Recognition of serine acetyltransferase by a nanobody

The site considered here on serine acetyltransferase, an enzyme of cysteine biosynthesis, posed a problem of mixed chemistry. Aromatic and aliphatic side chains lay among acidic and basic ones, mostly on strands and loops. A binder had to cover nonpolar surface while compensating the polar groups that it stripped of water.

Target sequence: MSIREEISVIKKNDPSVKSTLEILLTYPGFHAVLNHRLAHFFYRHKLYLLAKILATISRFFTGIEIHPGAKIGRRLFIDHGMGVVIGETAIVGDDVIIFHGVTLGGTGKETGQRHPKVGNHVLLSAHVQVLGPIEIGDYAKIGASAVVLKSIPAHTTAVGIPAKVVKVR

Starting nanobody: QVQLVESGGGLVQAGGSLRLSCAASRSRFRIWMMGWYRQAPGKQRELVADITYLGIARYADSVKGRFTIARDNAKNTAYLQMNSLKPEDTAVYYCNAEYATDDPIELWGQGTQVTVSS

The predicted pose of the binder on its target:
């Protein structure tokens, strides 16, 4: 994991960025992802209390909740960030965009993989709710406020409540 | 008010090159994906190439190795460099843009003709 790589992703995703210092000081998604790398390291080494403390501190400052157990790929871009929740068994691939209010949530029982697996290059628009042990395929785009209860094929666009595929690429 | 403006098409001999440009007008929304599709007479529109805002490109098998897609995020412009053109590349080429918004938005250009003579 490289801080340079994470900063590059923000510059590419946000045309309003004026400087690297702006990112370092004011981008909650950058801080949340960076903190999660450390929290996940402690989680993997069974330092659960320390990992949770780090995640709690990050949530306080950023408005973004990422459970230390979540597996987060490279170059995750979280825009705005407030109200994002990513559950313990969630898997997020590389080059994903997540807007504010997105939930990667489970069904309540801890019996293994219970949170979504999000593929590479996925766009999760504002307030998308992805619930259960379902898969969002690579290059999928999920429209704002959609509630995703079933797996979404790669290279598709899904919208609505419940989410339905409306475009195949 | 968002528009896509395509340019760079034309007539070229087989083996030649062309460079297509697609400029998106100013928008408050980020462009998630830009790409090129083509449609030959009597055929369905097919993907030629697309490219994410991070510069990760995807190509149709028929053009891989000959075409290169690039984008300039500062100018909201995508470029398709088409080398080693073949008569079967003759088609109307359409630019497509998908925006990273809280609501699905997709735009198409009006198309530019590319004709490759034998």
């Amino acid at each position: 994991m490289s801080i340079r790589e994470e900063i590059s992703v923000i510059k590419k995703n946000d045309p309003s960025v004026k400087s690297t210092l702006e990112i370092l000081l004011t981008y909650p998604g950058f801080h949340a992802v960076l903190n999660h790398r450390l929290a996940h390291f402690f989680y993997r080494h069974k330092l659960y209390l320390l990992a949770k403390i780090l995640a709690t501190i990050s949530r306080f400052f950023t408005g973004i909740e990422i459970h230390p157990g979540a597996k987060i790929g490279r170059r995750l871009f979280i825009d705005h960030g407030m109200g994002v929740v990513i559950g313990e068994t969630a898997i997020v691939g590389d080059d994903v965009i997540i807007f504010h209010g997105v939930t990667l949530g489970g069904t309540g029982k801890e019996t293994g993989q219970r949170h979504p697996k999000v593929g590479n290059h996925v766009l999760l628009s504002a307030h998308v709710q992805v619930l259960g042990p379902i898969e969002i395929g690579d290059y999928a785009k999920i429209g704002a406020s959609a509630v995703v209860l079933k797996s979404i094929p790669a290279h598709t666009t899904a919208v609505g409540i419940p989410a339905k595929v409306v475009k195949v690429r | 008010q968002v528009q896509l403006v395509e340019s760079g098409g034309g007539l070229v001999q087989a083996g030649g090159s062309l460079r297509l440009s697609c400029a998106a007008s100013r928008s408050r929304f980020r462009i998630w994906m830009m790409g090129w599709y083509r449609q030959a007479p009597g055929k369905q529109r097919e993907l030629v190439a697309d490219i994410t805002y991070l510069g990760i490109a995807r190509y149709a098998d028929s053009v891989k190795g000959r075409f290169t897609i690039a984008r300039d995020n500062a100018k909201n412009t995508a470029y398709l460099q088409m080398n080693s053109l073949k008569p079967e590349d003759t088609a109307v080429y359409y630019c497509n843009a998908e925006y990273a918004t809280d609501d699905p938005i997709e735009l198409w250009g009006q198309g530019t003709q590319v004709t490759v003579s034998s």

All structures and changes in binding were predicted computationally, and none was measured in the laboratory. Residues are numbered sequentially along each chain, not by an antibody scheme. Each mutant was made from and compared with the baseline, the best design up to that point.

1. The replacements L54R/I56T exchanged two aliphatic residues in the binder's CDR2 loop for a cation and a small alcohol. Their original contacts were unknown, since the starting nanobody could not be placed reliably. Carrying both, the binder was predicted to attach more firmly, and it became the baseline. Its Arg54 formed a salt bridge with target Asp95, despite the nearby positive charges of target Lys12 and Arg75, and its Thr56 rested against target His121. The ion pair may have helped to locate the loop.

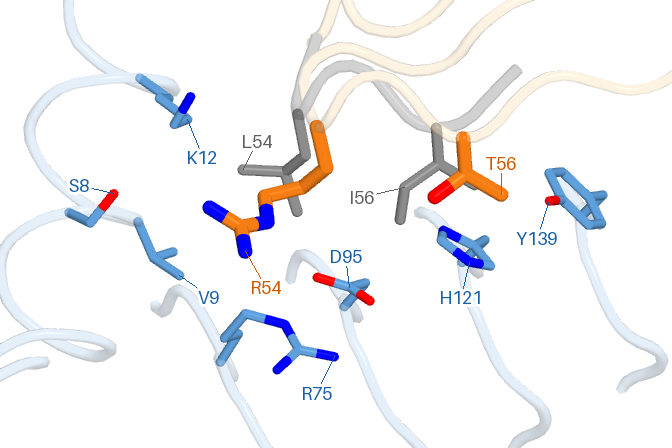
L54R/I56T near target Lys12, Arg75, Asp95 and His121, with old side chains gray, new ones orange and target residues blue. In every panel, a dashed line is a polar contact in that particular model; the text counts only contacts that most of the models share.

2. D50E/Y99L altered binder Asp50, which grazed target Arg169, and Tyr99 in CDR3, whose backbone hydrogen-bonded to target Lys141. In the prediction, this mutant fell far short of the baseline and was dropped. It had no dependable pose. The old contacts did not explain so large a loss, though either side chain might have supported its own loop.

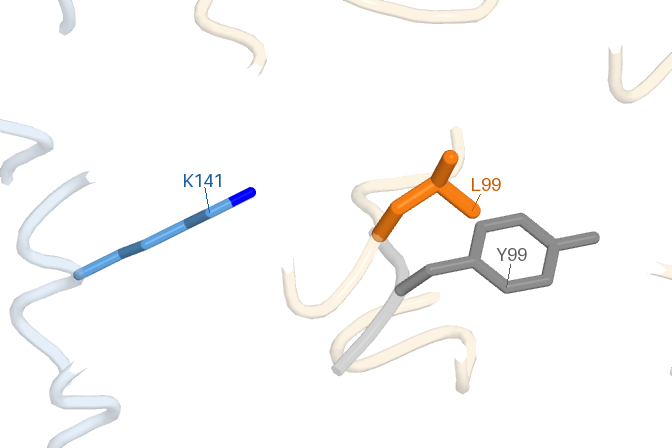
Y99L beside target Lys141.

3. R28Y/R30K changed two arginines in CDR1. Binder Arg28 only brushed target Pro15, whereas binder Arg30 paired with target Asp14 and Asp79, hydrogen-bonded to the backbone of target Asn13 and lay against target Pro15 and Phe77. Introducing the pair sharply lowered predicted affinity, and the baseline stood. No clear binding mode remained. Lysine retained the charge, but perhaps could not serve several partners as the flat guanidinium group had.

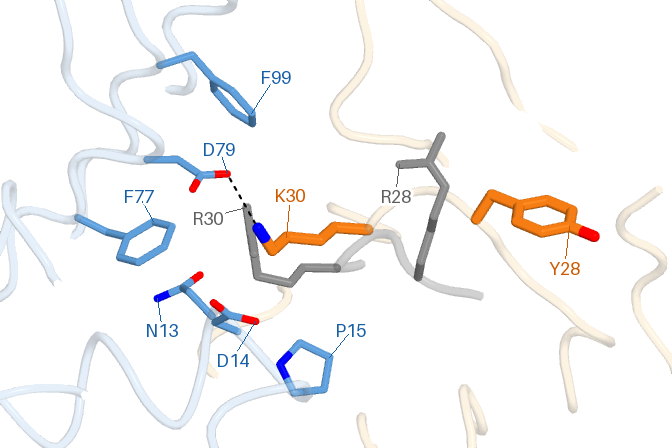
R28Y/R30K with target Asn13, Asp14, Pro15, Phe77 and Asp79.

4. T52S/T101N replaced binder Thr52, which leaned on target Tyr139, and binder Thr101, at the fringe of target Phe99 and Ser125. With these replacements the binder was expected to attach far less firmly, and neither was kept. Its position became uncertain. Losing the methyl group at position 52 may have loosened packing, but the contacts hardly accounted for the size of the effect.

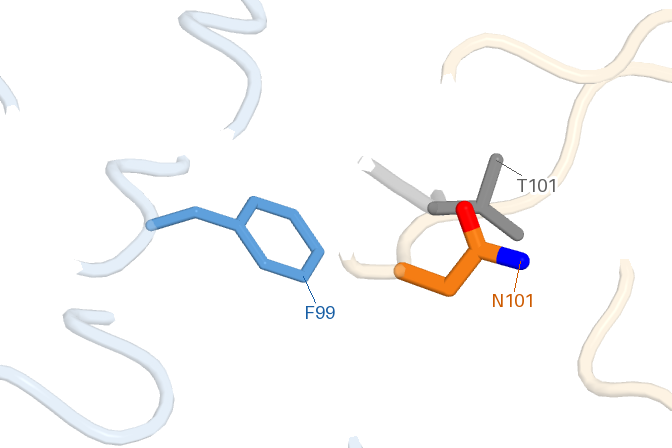
T101N beside target Phe99.

5. Y53K/Y99I removed two tyrosines from the binder, the first lying against target Lys12 and Asn13, the second bonded through its backbone to target Lys141. The modelled mutant greatly underperformed the baseline and was set aside. No trustworthy complex emerged. A lysine beside target Lys12 could have been repelled, and a branched residue at position 99 could have disturbed CDR3.

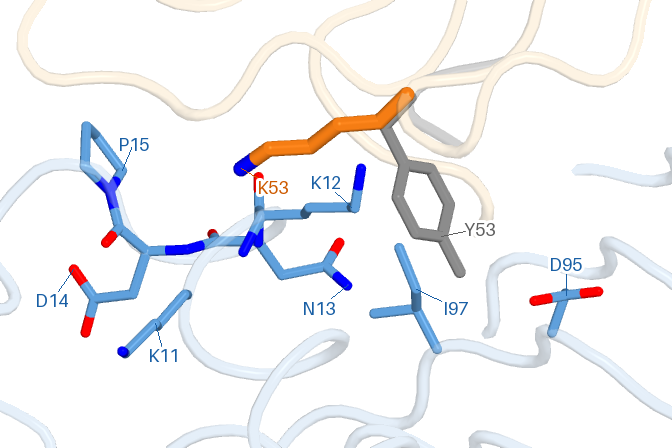
Y53K laid onto the baseline pose, near target Lys12, Asn13 and Asp95.

6. R30Y/W32Y/T56Y put tyrosine at three contact positions. Binder Arg30 had engaged the two target aspartates, and binder Thr56 target His121, while binder Trp32 had spanned target Leu123, Tyr139, Lys141 and Arg169. The replacements reduced computed affinity severely and were discarded. The mutant could not be positioned with confidence, plausibly because tyrosine offered neither the charge of arginine nor the breadth of an indole.

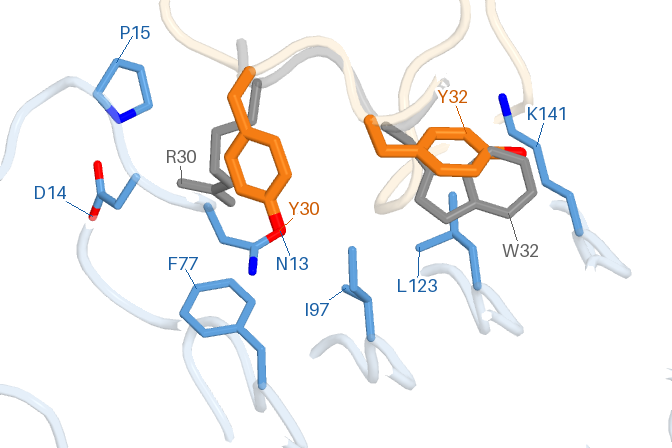
R30Y/W32Y laid onto the baseline pose, near target Asp14, Phe77, Leu123 and Lys141.

7. R30Y/M33F/D102L again replaced the binder's salt-bridging Arg30, together with its Met33, which skimmed target Tyr139, and its Asp102, loosely adjoining target Phe99, Ser125, Ala126 and Ala144. So altered, the binder was predicted to hold much less firmly, and the baseline remained. No reliable pose was found. Loss of the arginine's ion pairs was a likely contributor, although the two new hydrophobic residues could not be excluded.

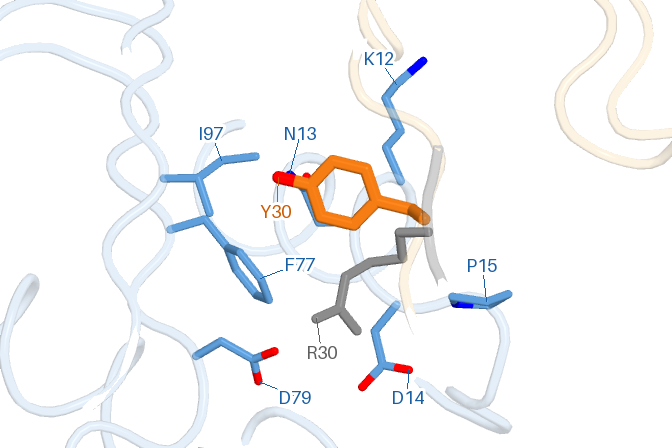
R30Y laid onto the baseline pose, near target Asn13, Asp14, Phe77 and Asp79.

8. Y99F/A100I removed the hydroxyl from binder Tyr99, whose backbone met target Lys141, and enlarged binder Ala100, which touched target Phe99. This mutant was predicted to outbind the baseline and took its place. Both contacts persisted. Binder Asn96 and Glu98 gained hydrogen bonds to target Lys167 and Thr157 respectively, while salt bridges from binder Arg30 to target Asp14 and binder Glu98 to target Lys141 lapsed. Isoleucine may have covered the target's aromatic ring more fully.

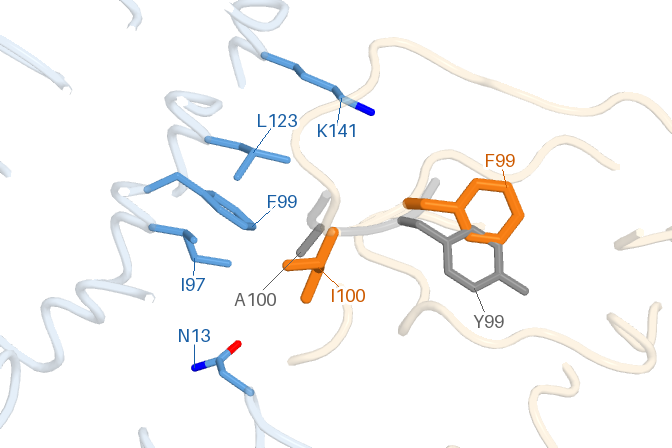
Y99F/A100I with target Ile97, Phe99, Leu123 and Lys141.

9. G55E/I105F/E106D involved binder Gly55, which had no lasting contact, binder Ile105, which grazed target Lys141, and binder Glu106, paired with target Lys167. Introducing them left predicted affinity about the same, so the baseline was retained. The binder's Glu55 and Phe105 found no steady partners, and its Asp106 preserved the salt bridge. Either length of acid apparently served there.

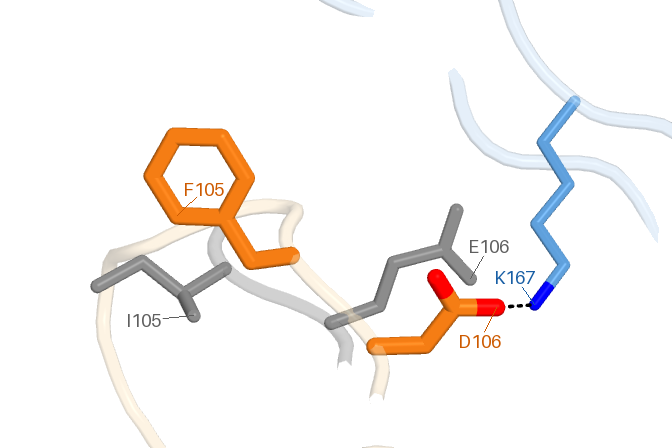
I105F/E106D near target Lys167.

10. W32F/R54K/D103N made three conservative changes. Binder Trp32 had covered the patch around target Leu123 and Tyr139, binder Arg54 had paired with target Asp95, and binder Asp103 had lacked a regular partner. Carrying these, the binder was expected to attach far more weakly, and it was not pursued. Its placement was unresolved. The smaller ring and the loss of guanidinium were both credible causes.

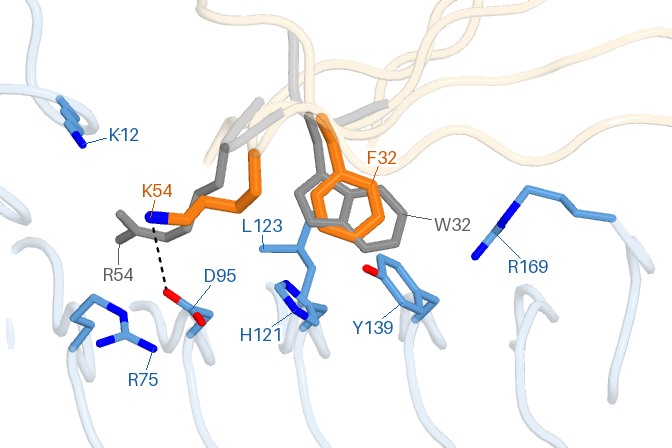
W32F/R54K with target Arg75, Asp95, Leu123 and Tyr139.

11. R30L/W32S/Y53W replaced binder Arg30, still bonded to the backbone of target Asn13, the broadly packed binder Trp32, and binder Tyr53, now against target Asn13 and Ile97. The mutant trailed the baseline by a wide computed margin and was rejected. It adopted no convincing pose. An indole at position 53 apparently could not offset what was removed from CDR1.

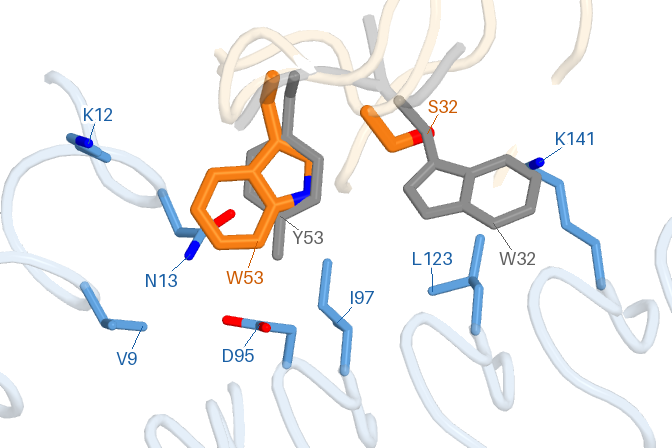
W32S/Y53W with target Asn13, Ile97, Leu123 and Lys141.

12. Y53D/D102G/E106D shortened three binder residues. Position 53 had touched target Asn13 and Ile97, position 102 target Ala144, and position 106 target Lys167. The replacements greatly raised predicted affinity and defined a new baseline. Binder Gly102 formed a backbone-to-backbone hydrogen bond with target Ala144, and binder Asp106 kept the salt bridge. Binder Asp53 and Arg54 both hydrogen-bonded to target Asn13, the arginine also reaching the backbone of target Arg75, while binder Ile100 met target Leu123. Smaller residues, including the flexible glycine, may have let both loops settle closer.

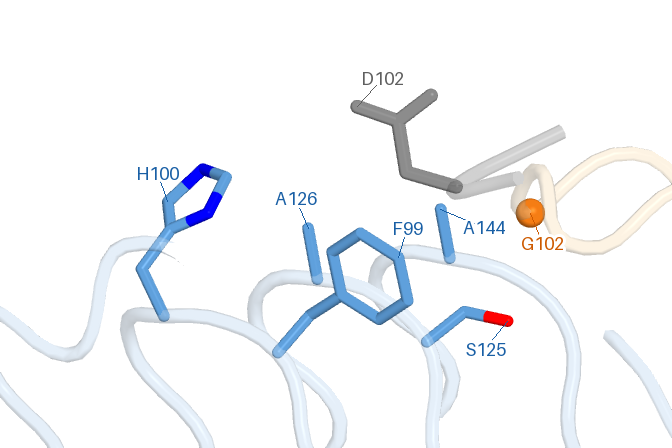
D102G near target Phe99, Ser125, Ala126 and Ala144.

13. W32I/T56H exchanged the binder's indole, seated on target Leu123, Tyr139, Lys141 and Arg169, and its threonine beside target His121. With this pair, modelled attachment was far weaker, and the baseline held. The complex was no longer well defined. Isoleucine probably could not reproduce the wide, flat face of tryptophan, though histidine might also have crowded its neighbour.

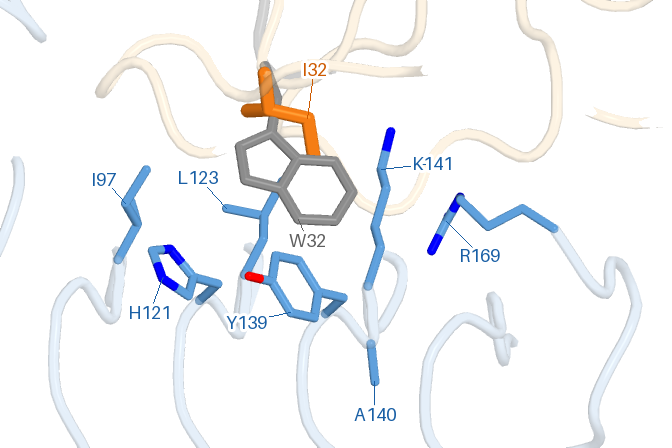
W32I laid onto the baseline pose, near target Leu123, Tyr139, Lys141 and Arg169.

14. G102P/D106E replaced the binder glycine bonded to target Ala144 and lengthened the acid paired with target Lys167. The mutant was predicted to underperform the baseline and was not kept. The salt bridge survived, but binder Pro102 lay on target Phe99 without the backbone bond, and CDR2 lost its hydrogen bonds to target Asn13 and its contact with target His121. Proline, rigid and lacking an amide hydrogen, seemed the likelier cause.

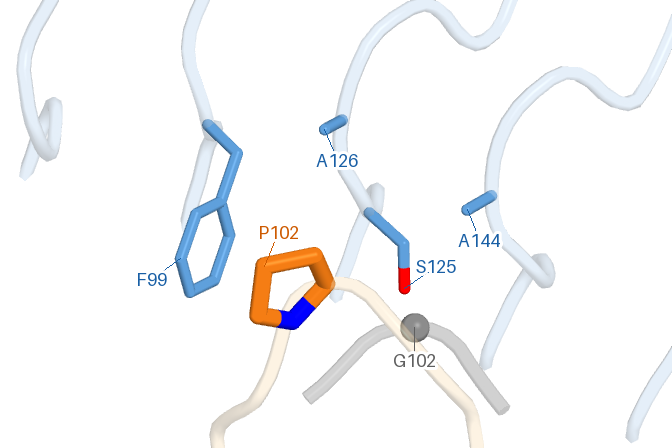
G102P near target Phe99, Ser125 and Ala144.

15. T52S/G102E/D103E altered binder Thr52, resting on target Tyr139, and binder Gly102 and Asp103, whose backbones bonded to target Ala144 and Lys141 respectively. Introducing them lowered computed affinity, leaving the baseline in place. Both backbone bonds disappeared, although binder Glu102 still touched target Ala144. Binder Ser52 made only glancing contacts, and CDR2 again lost its bonds to target Asn13. Added bulk in CDR3 may have shifted the whole interface.

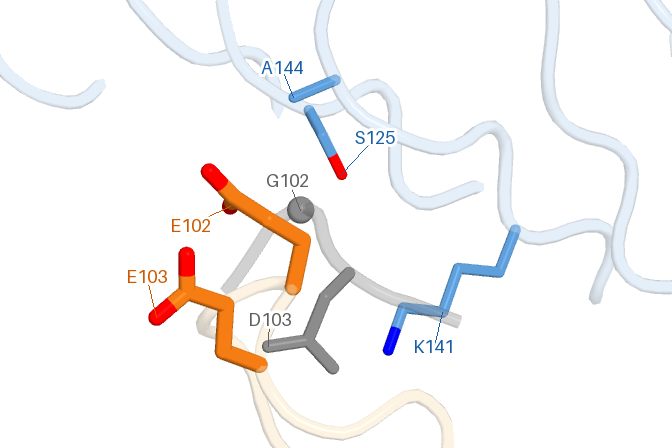
G102E/D103E with target Ser125, Lys141 and Ala144.

16. D50P/P104T changed binder Asp50, marginally in contact with target Arg169, and binder Pro104, which sat on target Val159. Bearing both, the binder was predicted to attach less firmly, and it was set aside. Its Pro50 packed against target Arg169 and its Thr104 hydrogen-bonded to the backbone of target Ala144. However, its Arg30 left target Asp79 and Pro15 and approached the like charge of target Lys12. That distant cost plausibly outweighed the local gains.

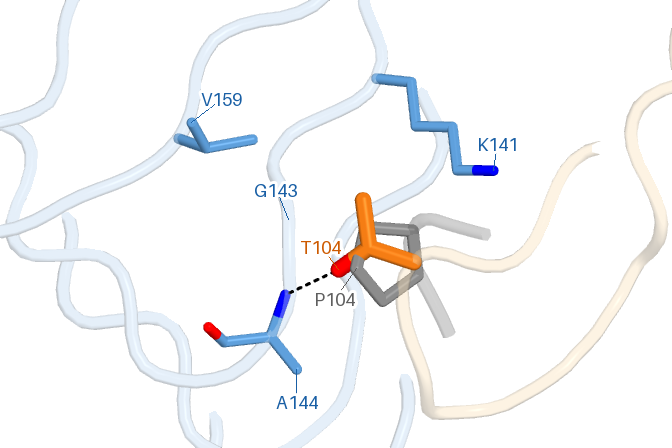
P104T, with the baseline laid onto the mutant's pose, near target Gly143, Ala144 and Val159.

17. G55E/E98D/T101R replaced the unengaged binder Gly55, binder Glu98, then paired with target Lys167 and Arg169, and binder Thr101, whose backbone bonded to target Lys141. This mutant outbound the baseline in the prediction and was adopted. Its Asp98 bridged target Lys141, Lys167 and Arg169 together, its Arg101 kept the backbone bond, and its Glu55 had no steady partner. The backbone of binder Pro104 gained a bond to target Lys167, though CDR2 lost those to target Asn13. The shorter acid may have fitted the basic cluster better.

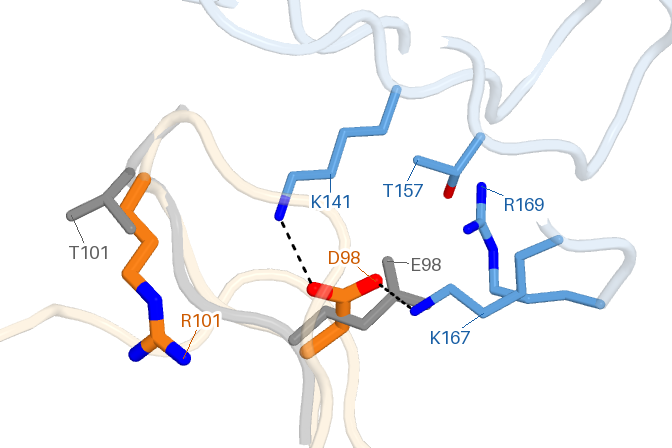
E98D/T101R with target Lys141, Thr157, Lys167 and Arg169.

Mutant 17 was the best design overall, with far better predicted binding than the starting nanobody and a confidently modelled interface. It carried Y53D/L54R/G55E/I56T/E98D/Y99F/A100I/T101R/D102G/E106D.

Final sequence: QVQLVESGGGLVQAGGSLRLSCAASRSRFRIWMMGWYRQAPGKQRELVADITDRETARYADSVKGRFTIARDNAKNTAYLQMNSLKPEDTAVYYCNADFIRGDPIDLWGQGTQVTVSS

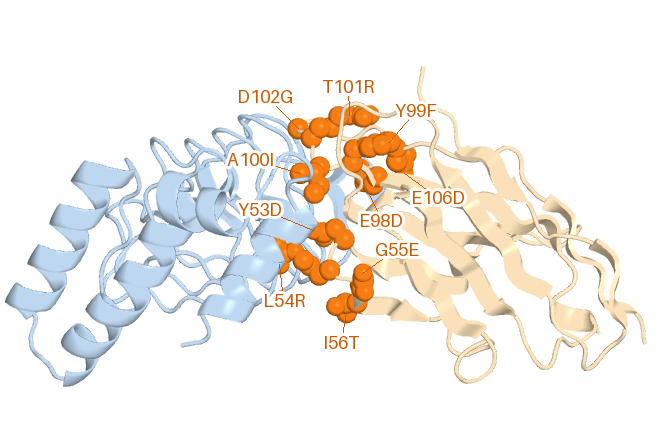
The whole final complex, with the target pale blue, the binder pale orange and side chains that differ from the start as orange spheres.

Because replacements always came in groups, the preferences at single positions remained inferences. The predictions favored arginines at binder positions 30 and 54, facing target Asp79 and Asp95, and acids at binder positions 98 and 106, facing the cluster of target Lys141, Lys167 and Arg169. Aspartate appeared preferable at 98, whereas either acid formed the bridge at 106. For packing, they favored binder Trp32 across target Leu123 and Tyr139, binder Ile100 on target Ile97 and Phe99, and binder Thr52 and Thr56 against target Tyr139 and His121.

Much of CDR3 recognised the target through its backbone, and there the predictions favored an aromatic residue at 99, glycine at 102 and proline at 104. They disfavored every mutant that replaced binder Arg30 or Trp32, even conservatively, made position 99 aliphatic, or put a larger residue in place of binder Gly102.